Engineer: A proline flanked by a cysteine and a valine marks a loop on our target, a bacterial ferredoxin. The binder is a 71-residue miniprotein.

Target: MTHVVTANCQACRFTDCVTVCPVACFHGDEERLYIDPDVCVDCSACIPACPVGAIKEEFDLSGDEEEWIQINAEKASDLPVIRSKQPPLPTADARRSELGLN

Starting binder: QKFDPERFKNWAKYAIEVLEKIAPSLSKKDRKEAEDFIDYLRKVIKNEYFDAPEIMELFRDFIRYYKKNQQ

Folding the sequences together gives this model.
Amino acid sequence: MTHVVTANCQACRFTDCVTVCPVACFHGDEERLYIDPDVCVDCSACIPACPVGAIKEEFDLSGDEEEWIQINAEKASDLPVIRSKQPPLPTADARRSELGLN
Amino acid sequence: QKFDPERFKNWAKYAIEVLEKIAPSLSKKDRKEAEDFIDYLRKVIKNEYFDAPEIMELFRDFIRYYKKNQQ
């Protein structure tokens, strides 16, 4: 089992989850983060850490979200690991308001 | 599993913060369990003597309980 970064991370990339991850399993590009499922230790600390509720346990995903399982795995293998807090994207606050998550 | 001691300590400090925030909303029994776990985590941070996988699994179980009983 693993955790998965889902659609809510898009255009946000707050990176609070990076600061609480005990194994540095987060990778990122210019738009969002991804979890490497081979590194994740299933501690769930990242779930309450994300301001936009972007992270879920794999078995908690809805049918529409299941595609993120493979996307996280594939993107994590191709992208650099993010080991420390980064500034949120300039669009993060607007995206959070759009999602109704304050 | 390989754990960086600094990352694990940061994780444990955050776990304590989360447990402290959710404990008042738990039943009397579950709140006592959360408080005992907080005390244990504080000892882990101080002494660095721990079984990290079991500690993390226990924290995950608390997160699952909280999500099922969100107010």

How do they meet?

Analyst: Every structure here is computed, and every verdict on binding is a prediction from a modeled interface, with nothing measured. That proline is the target's Pro22. The binder's first and third helices cover it and the nearby stretch from Val41 to Ala49, reaching out to the target's Glu57 and Asp60. Each binder mutant is compared with the parent, the best design so far, which stays unless I say it is replaced.

Engineer: Do p.Gln1Glu, p.Arg64Ala and p.Lys67Arg reduce binding?

Analyst: Yes, predicted binding falls. Binder Arg64 forms a salt bridge with target Glu57 and lies against target Phe59, while alanine reaches neither. That loss is the likely cost, since Arg67 keeps the bridge to target Asp60 and position 1 has no stable contact either way.

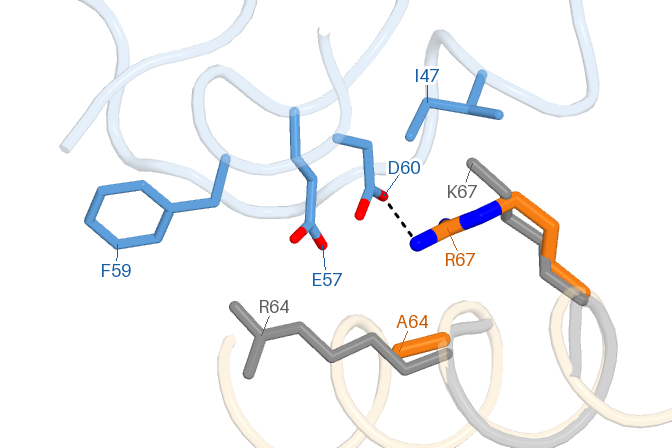
Binder p.Lys67Arg and p.Arg64Ala near target Glu57, Phe59 and Asp60, with old side chains gray, new ones orange and target residues blue. These views use one predicted model apiece and draw its polar contacts as dashes; the description keeps to bonds found in a majority of the models.

Engineer: Rate p.Asn10Asp, p.Phe59Val and p.Arg64Trp: helps, hurts or neutral?

Analyst: Hurts badly, by prediction. The binder sits differently, with Val59 touching target Pro22 and Cys43 as well as the Ala45 that phenylalanine meets. Trp64 loses arginine's contacts, and Asp10 loses a faint touch on target Thr19. With the pose changed, blame is hard to assign.

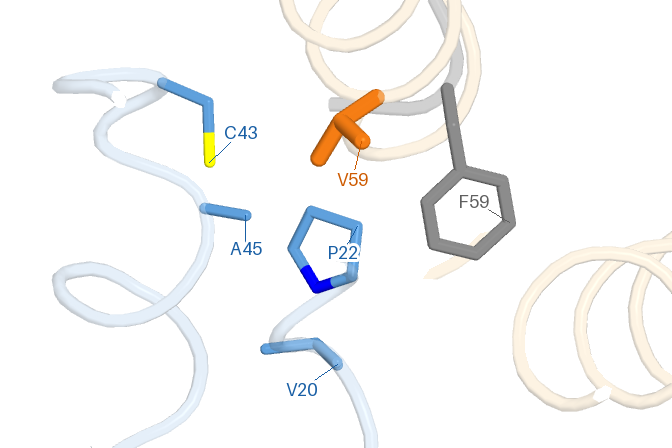
Binder p.Phe59Val near target Pro22, Cys43 and Ala45, with the old binder laid onto the new pose.

Engineer: Compared with the parent, do p.Arg7Gln and p.Asn10Glu improve binding?

Analyst: No, computed binding declines. Binder Arg7 hydrogen-bonds to the target backbone at Val18, Cys21 and Arg83, and rests on Pro22 and Ala24. Glutamine keeps only the Cys21 bond, probably because it is shorter and has fewer donors. Glu10 makes no lasting contact.

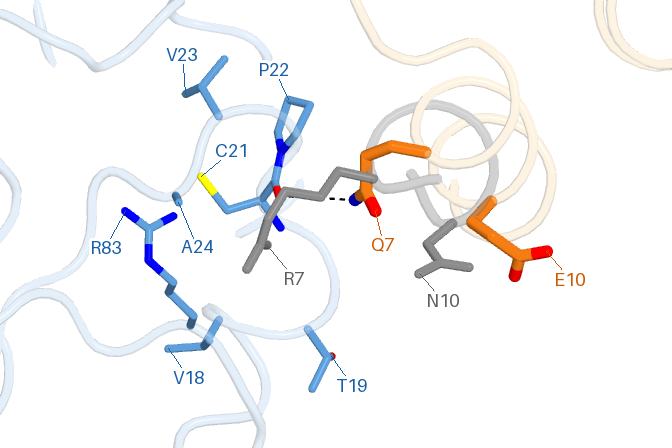
Binder p.Arg7Gln and p.Asn10Glu near target Val18, Thr19, Cys21 and Arg83.

Engineer: Do p.Ile63Leu and p.Arg64Gln weaken binding?

Analyst: No, predicted binding holds. Gln64 replaces the salt bridge to target Glu57 with a hydrogen bond, so a neutral partner may suffice. Leu63 keeps target Ser44 and adds Pro48, which the binder's Val18 stops touching. The parent stays.

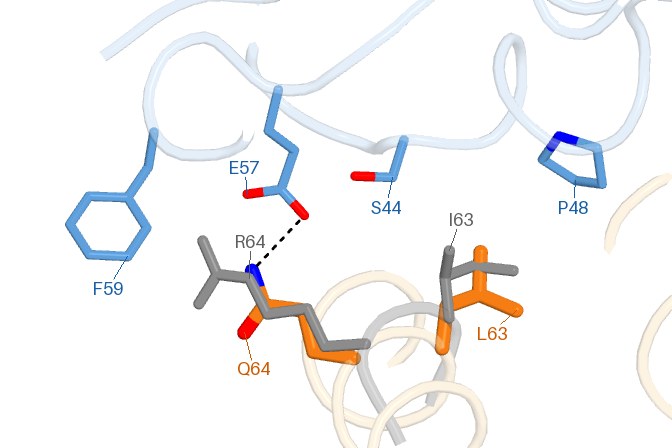
Binder p.Ile63Leu and p.Arg64Gln near target Ser44, Pro48 and Glu57.

Engineer: How would you rate p.Tyr14Lys, p.Met56Ile and p.Arg64Glu?

Analyst: They hurt severely in the model, which finds no reliable pose. In the parent, Tyr14 covers target Val20, Ala45, Pro48 and Ala49, and Met56 touches Pro22 and Cys43. Lysine would bring charge to a nonpolar patch, and Glu64 could repel target Glu57. Any of the three might contribute.

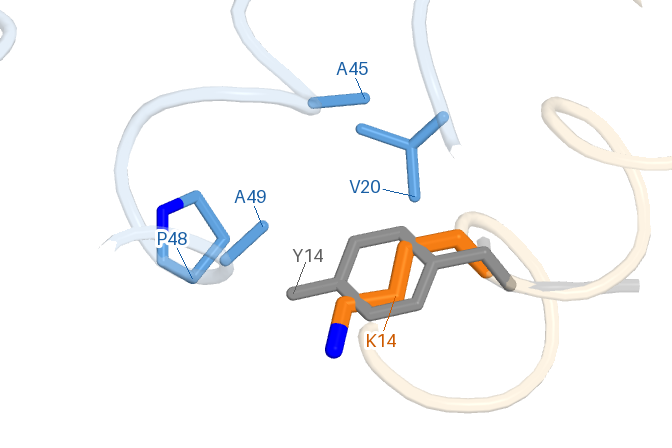
Binder p.Tyr14Lys with target Val20, Ala45, Pro48 and Ala49.

Engineer: Is binding better than the parent's with p.Tyr14Val and p.Arg60Pro?

Analyst: No, it is predicted to be far worse, with no trustworthy placement. Valine is probably too small for the tyrosine's patch. Binder Arg60 bonds to the backbone of target Asp42 and lies along Cys43 and Ser44. Proline cannot do that and may also kink the third helix.

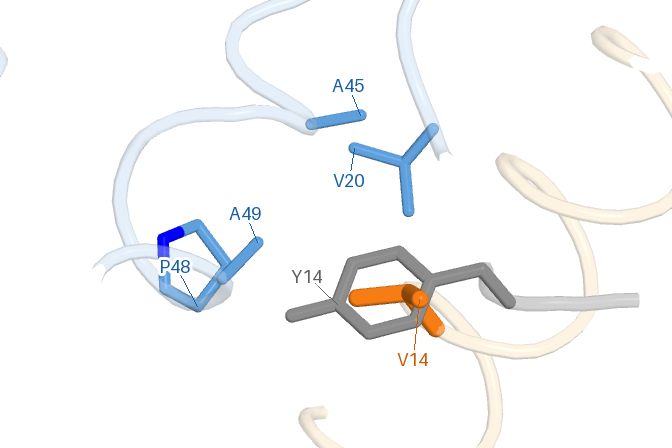
Binder p.Tyr14Val with target Val20, Ala45, Pro48 and Ala49.

Engineer: Do p.Tyr14Glu and p.Arg64Lys reduce binding?

Analyst: Yes, sharply in the prediction, and the pose is again uncertain. Lysine preserves the charge facing target Glu57, so suspicion falls on Glu14. A carboxylate suits neither nonpolar side chains nor the backbone carbonyls of target Pro48 and Ala49, where tyrosine can donate a hydrogen bond.

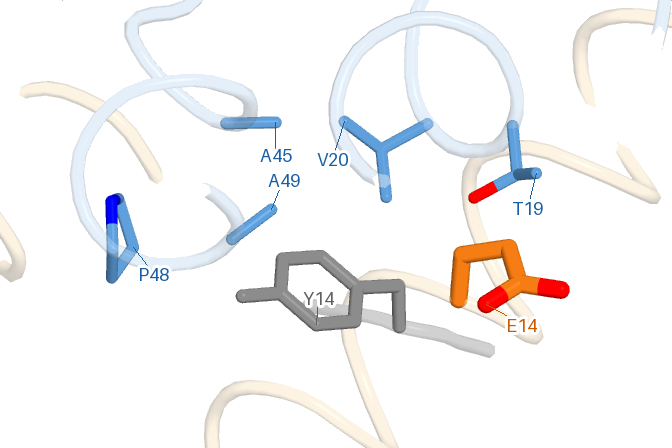
Binder p.Tyr14Glu with target Val20, Ala45, Pro48 and Ala49.

Engineer: Rate p.Arg7Ser with p.Phe59Leu.

Analyst: A large predicted loss, with no dependable pose. Serine seems much too short to span Arg7's three backbone partners on the target. Leucine replaces a ring resting on target Ala45, but its own effect cannot be separated here.

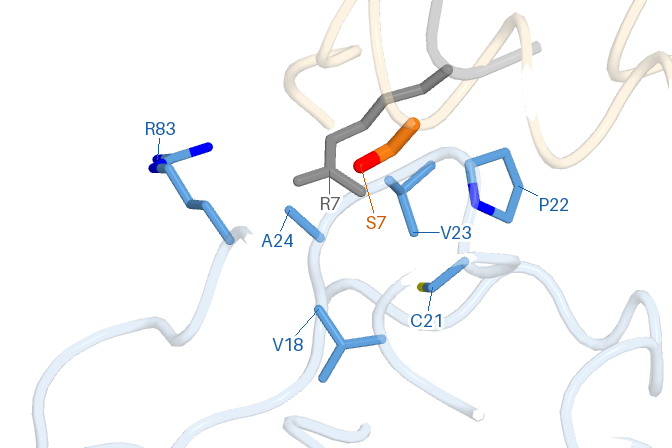
Binder p.Arg7Ser near target Val18, Cys21 and Arg83.

Engineer: Do p.Gln1Pro and p.Arg7Met improve on the parent?

Analyst: No, modeled binding declines. Met7 lies against target Pro22 and Val23 but makes none of arginine's hydrogen bonds, suggesting that length alone is insufficient. Pro1 only grazes target Val41, and binder Tyr14 loses its bond to target Pro48.

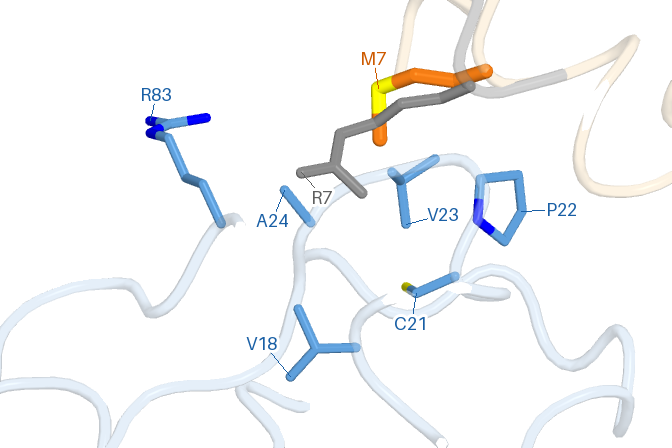
Binder p.Arg7Met near target Cys21, Pro22 and Val23.

Engineer: Do p.Leu58Ile and p.Ile63Arg reduce binding?

Analyst: No, they greatly increase predicted binding, and this mutant becomes the parent. Position 58 stays out of contact, and Arg63 touches target Ser44 as isoleucine does. Elsewhere, binder Phe59 gains target Pro22 and Val41, Met56 trades Pro22 for Val41, and Phe3 leaves both. A better-seated third helix, or extra positive charge near target acids, might help, but the contacts do not settle it.

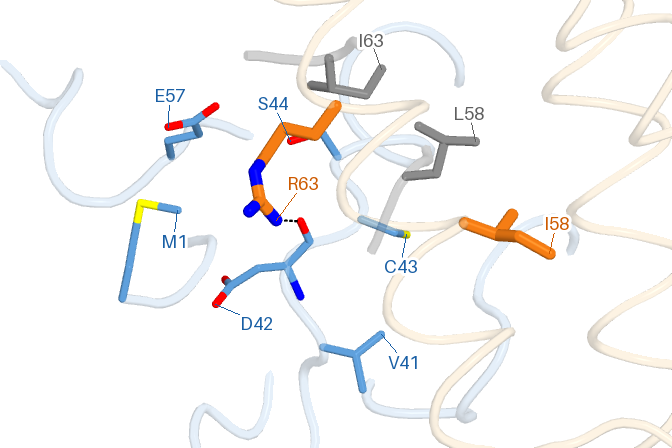
Binder p.Ile63Arg and p.Leu58Ile with target Asp42, Ser44 and Glu57, the old binder laid onto the new pose.

Engineer: Do p.Gln1Glu, p.Phe3Leu and p.Val18Thr help, hurt or neither?

Analyst: They hurt greatly, by prediction. Binder Thr18 loses valine's contact with target Pro48, perhaps because a hydroxyl suits that ring poorly. Leu3 touches target Pro22 instead of Val23, Glu1 merely brushes Val39, and binder Trp11 loses target Ala45. No single cause stands out.

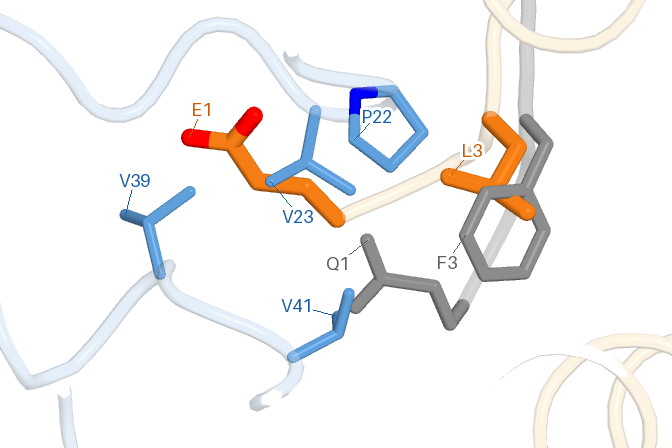
Binder p.Phe3Leu and p.Gln1Glu near target Pro22, Val23 and Val39.

Engineer: Against the parent, do p.Arg7Lys, p.Phe62His and p.Tyr66Arg improve binding?

Analyst: No, computed binding drops steeply, leaving no convincing pose. Lysine keeps the charge but lacks arginine's broad fan of donors. The other mutations put more polar groups where binder Phe62 meets target Ala45 and Tyr66 meets Ile47 and Pro48. Each could be costly.

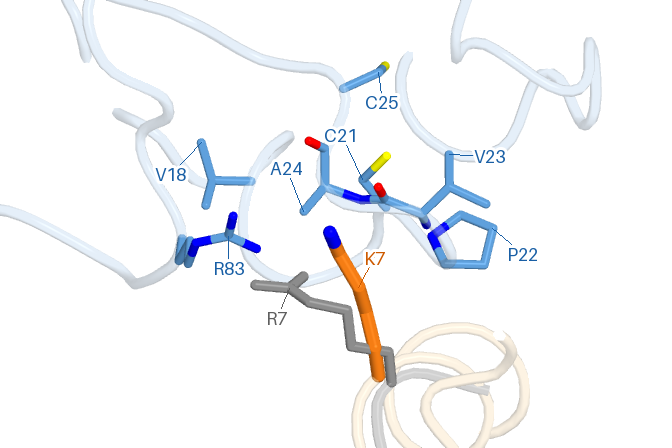
Binder p.Arg7Lys near target Cys21, Pro22 and Arg83, with the mutant laid onto the parent's pose.

Engineer: Do p.Phe3Tyr and p.Tyr14Met weaken binding?

Analyst: Yes, by a wide predicted margin. Tyr3 keeps target Val23 and adds Val41, but Met14 retains only Val20 of the tyrosine's four partners. This patch appears to need a broad ring, beyond simple hydrophobicity.

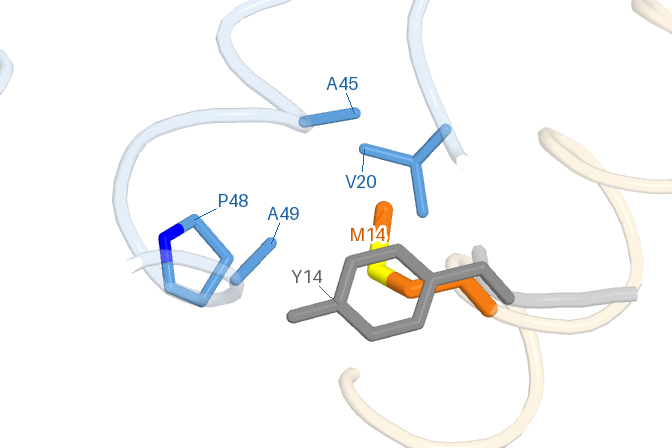
Binder p.Tyr14Met with target Val20, Ala45, Pro48 and Ala49.

Engineer: What is your rating for p.Phe59Val and p.Arg63Tyr?

Analyst: They hurt heavily in the model. Val59 keeps target Cys43 but loses Pro22 and Val41, probably for lack of reach. Tyr63 gains contacts, including a hydrogen bond to target Glu57, yet gives up the positive charge. Binder Trp11, Val18 and Tyr66 each lose a contact too.

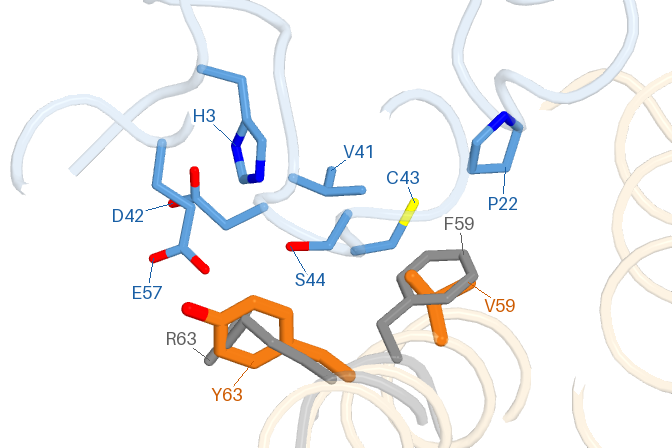
Binder p.Arg63Tyr and p.Phe59Val near target Pro22, Val41, Cys43 and Glu57.

Engineer: Is binding improved with p.Phe59Leu and p.Lys67Arg?

Analyst: Yes, predicted binding improves, making this the parent. Leu59 keeps target Pro22, Val41 and Cys43, and Arg67 keeps the salt bridges to Glu57 and Asp60. Binder Trp11 even loses target Cys43, so the contacts do not explain the gain. Both mutations appear in earlier, poorer mutants, where their companions or the different parent may be responsible.

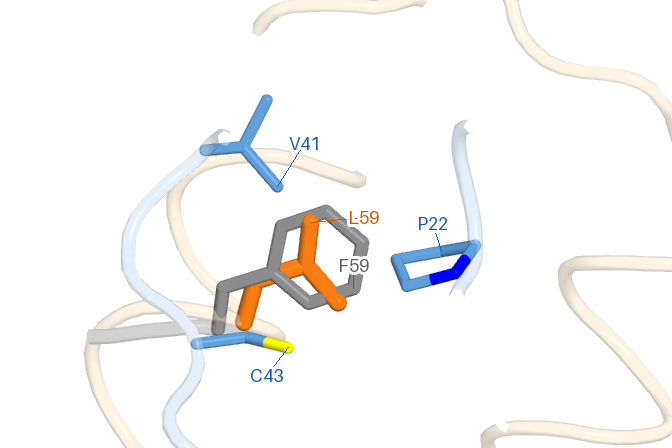
Binder p.Phe59Leu with target Pro22, Val41 and Cys43.

Engineer: Do p.Arg7Tyr and p.Trp11Arg reduce binding?

Analyst: Yes, drastically by prediction, and no pose is credible. Tyrosine is unlikely to reproduce Arg7's backbone bonds, while Arg11 puts a charge where tryptophan rests on target Pro22. Moving the arginine one helical turn is apparently no substitute.

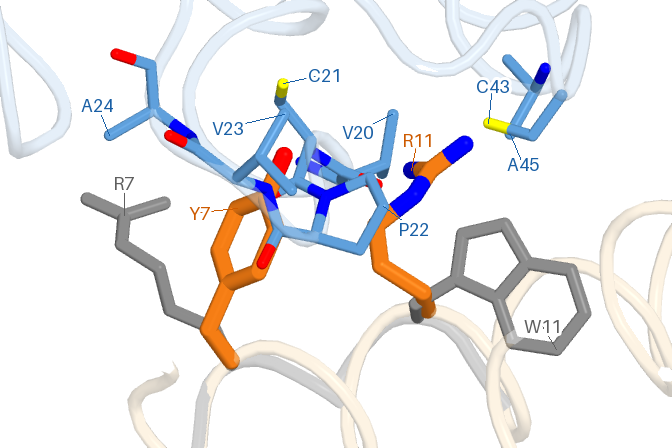
Binder p.Arg7Tyr and p.Trp11Arg near target Cys21 and Pro22, with the mutant laid onto the parent's pose.

Engineer: Rate p.Asn10Asp with p.Arg63Glu.

Analyst: The pair is predicted to hurt. In this parent, Arg63 forms a salt bridge with target Glu57. Glu63 puts a like charge there and loses target Ser44, so repulsion is the likely cause. Position 10 grazes target Thr19 either way.

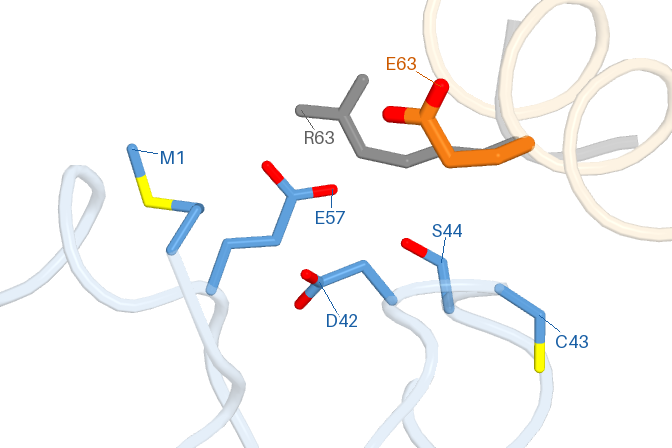
Binder p.Arg63Glu near target Cys43, Ser44 and Glu57.

Engineer: Compared with the parent, do p.Trp11Phe, p.Tyr14Phe and p.Tyr66Trp improve binding?

Analyst: Yes, modeled binding improves, and this mutant takes over as parent. Phe11 adds target Cys43 and Ala45 to Pro22, perhaps because a smaller ring fits more closely. Phe14 keeps all four packing partners without tyrosine's hydrogen bonds, suggesting that the ring matters more than the hydroxyl. Trp66 keeps target Ile47 and Pro48. The three share the credit.

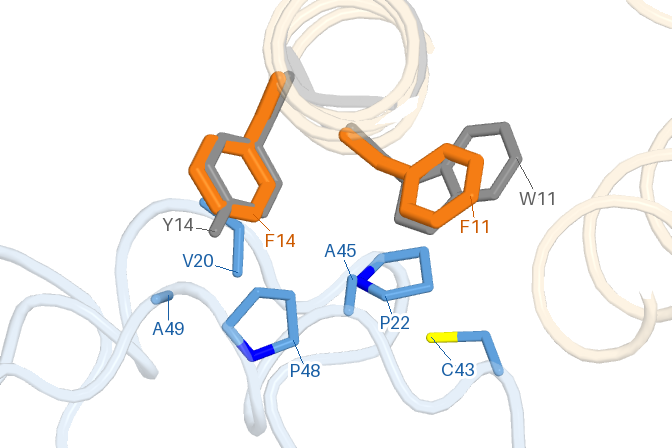
Binder p.Tyr14Phe and p.Trp11Phe near target Val20, Pro22, Cys43, Ala45 and Pro48.

Engineer: Do p.Lys2His and p.Tyr65Leu reduce binding?

Analyst: No, predicted binding is about level, and the parent stays. Neither position has a stable target contact before or after, which probably explains the indifference.

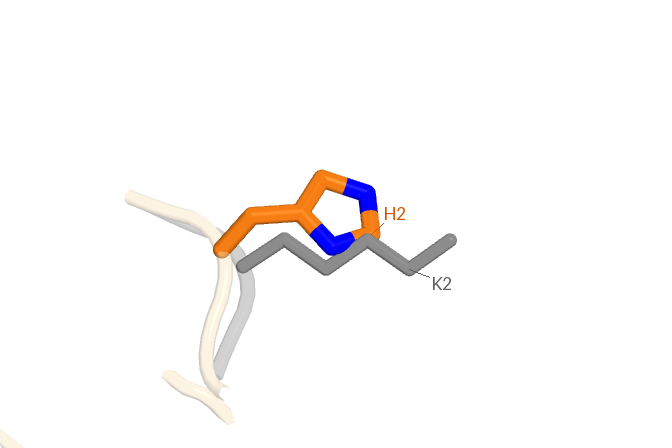
Binder p.Lys2His, with no target residue close enough to draw.

Engineer: Which design comes out best overall?

Analyst: The one carrying p.Trp11Phe, p.Tyr14Phe, p.Leu58Ile, p.Phe59Leu, p.Ile63Arg, p.Tyr66Trp and p.Lys67Arg. It is predicted to bind far better than the start, with a confidently modeled interface.

Final binder: QKFDPERFKNFAKFAIEVLEKIAPSLSKKDRKEAEDFIDYLRKVIKNEYFDAPEIMEILRDFRRYWRKNQQ

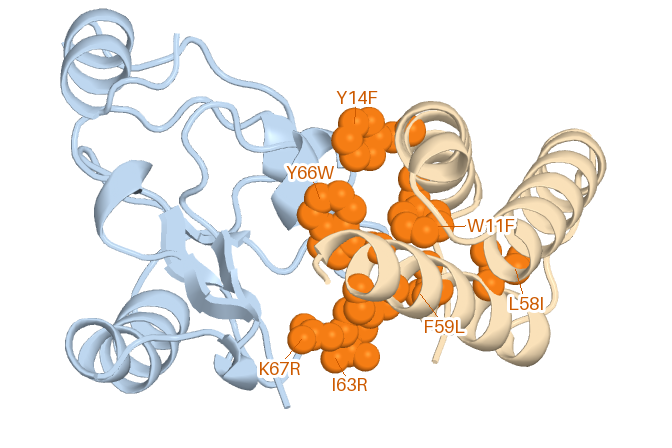
The final complex, with the target pale blue, the binder pale orange and side chains that differ from the start as orange spheres.

Engineer: What does this target want from a binder?

Analyst: The predictions favor arginine at binder position 7, bonding to the target backbone at Val18, Cys21 and Arg83. They favor aromatic rings at 11, over target Pro22, Cys43 and Ala45, and at 14, over Val20, Ala45, Pro48 and Ala49. Binder Leu59 and Trp66, supported by Phe3, Val18, Met56 and Phe62, complete the nonpolar face. At its edge, arginines at 63 and 67 meet target Glu57, with Arg67 also reaching Asp60.

The predictions argue against replacing Arg7, losing the ring at 14, shrinking 59 to valine, putting charge on the nonpolar face, or placing acids opposite target Glu57. Because every mutant combines mutations, each preference remains an inference.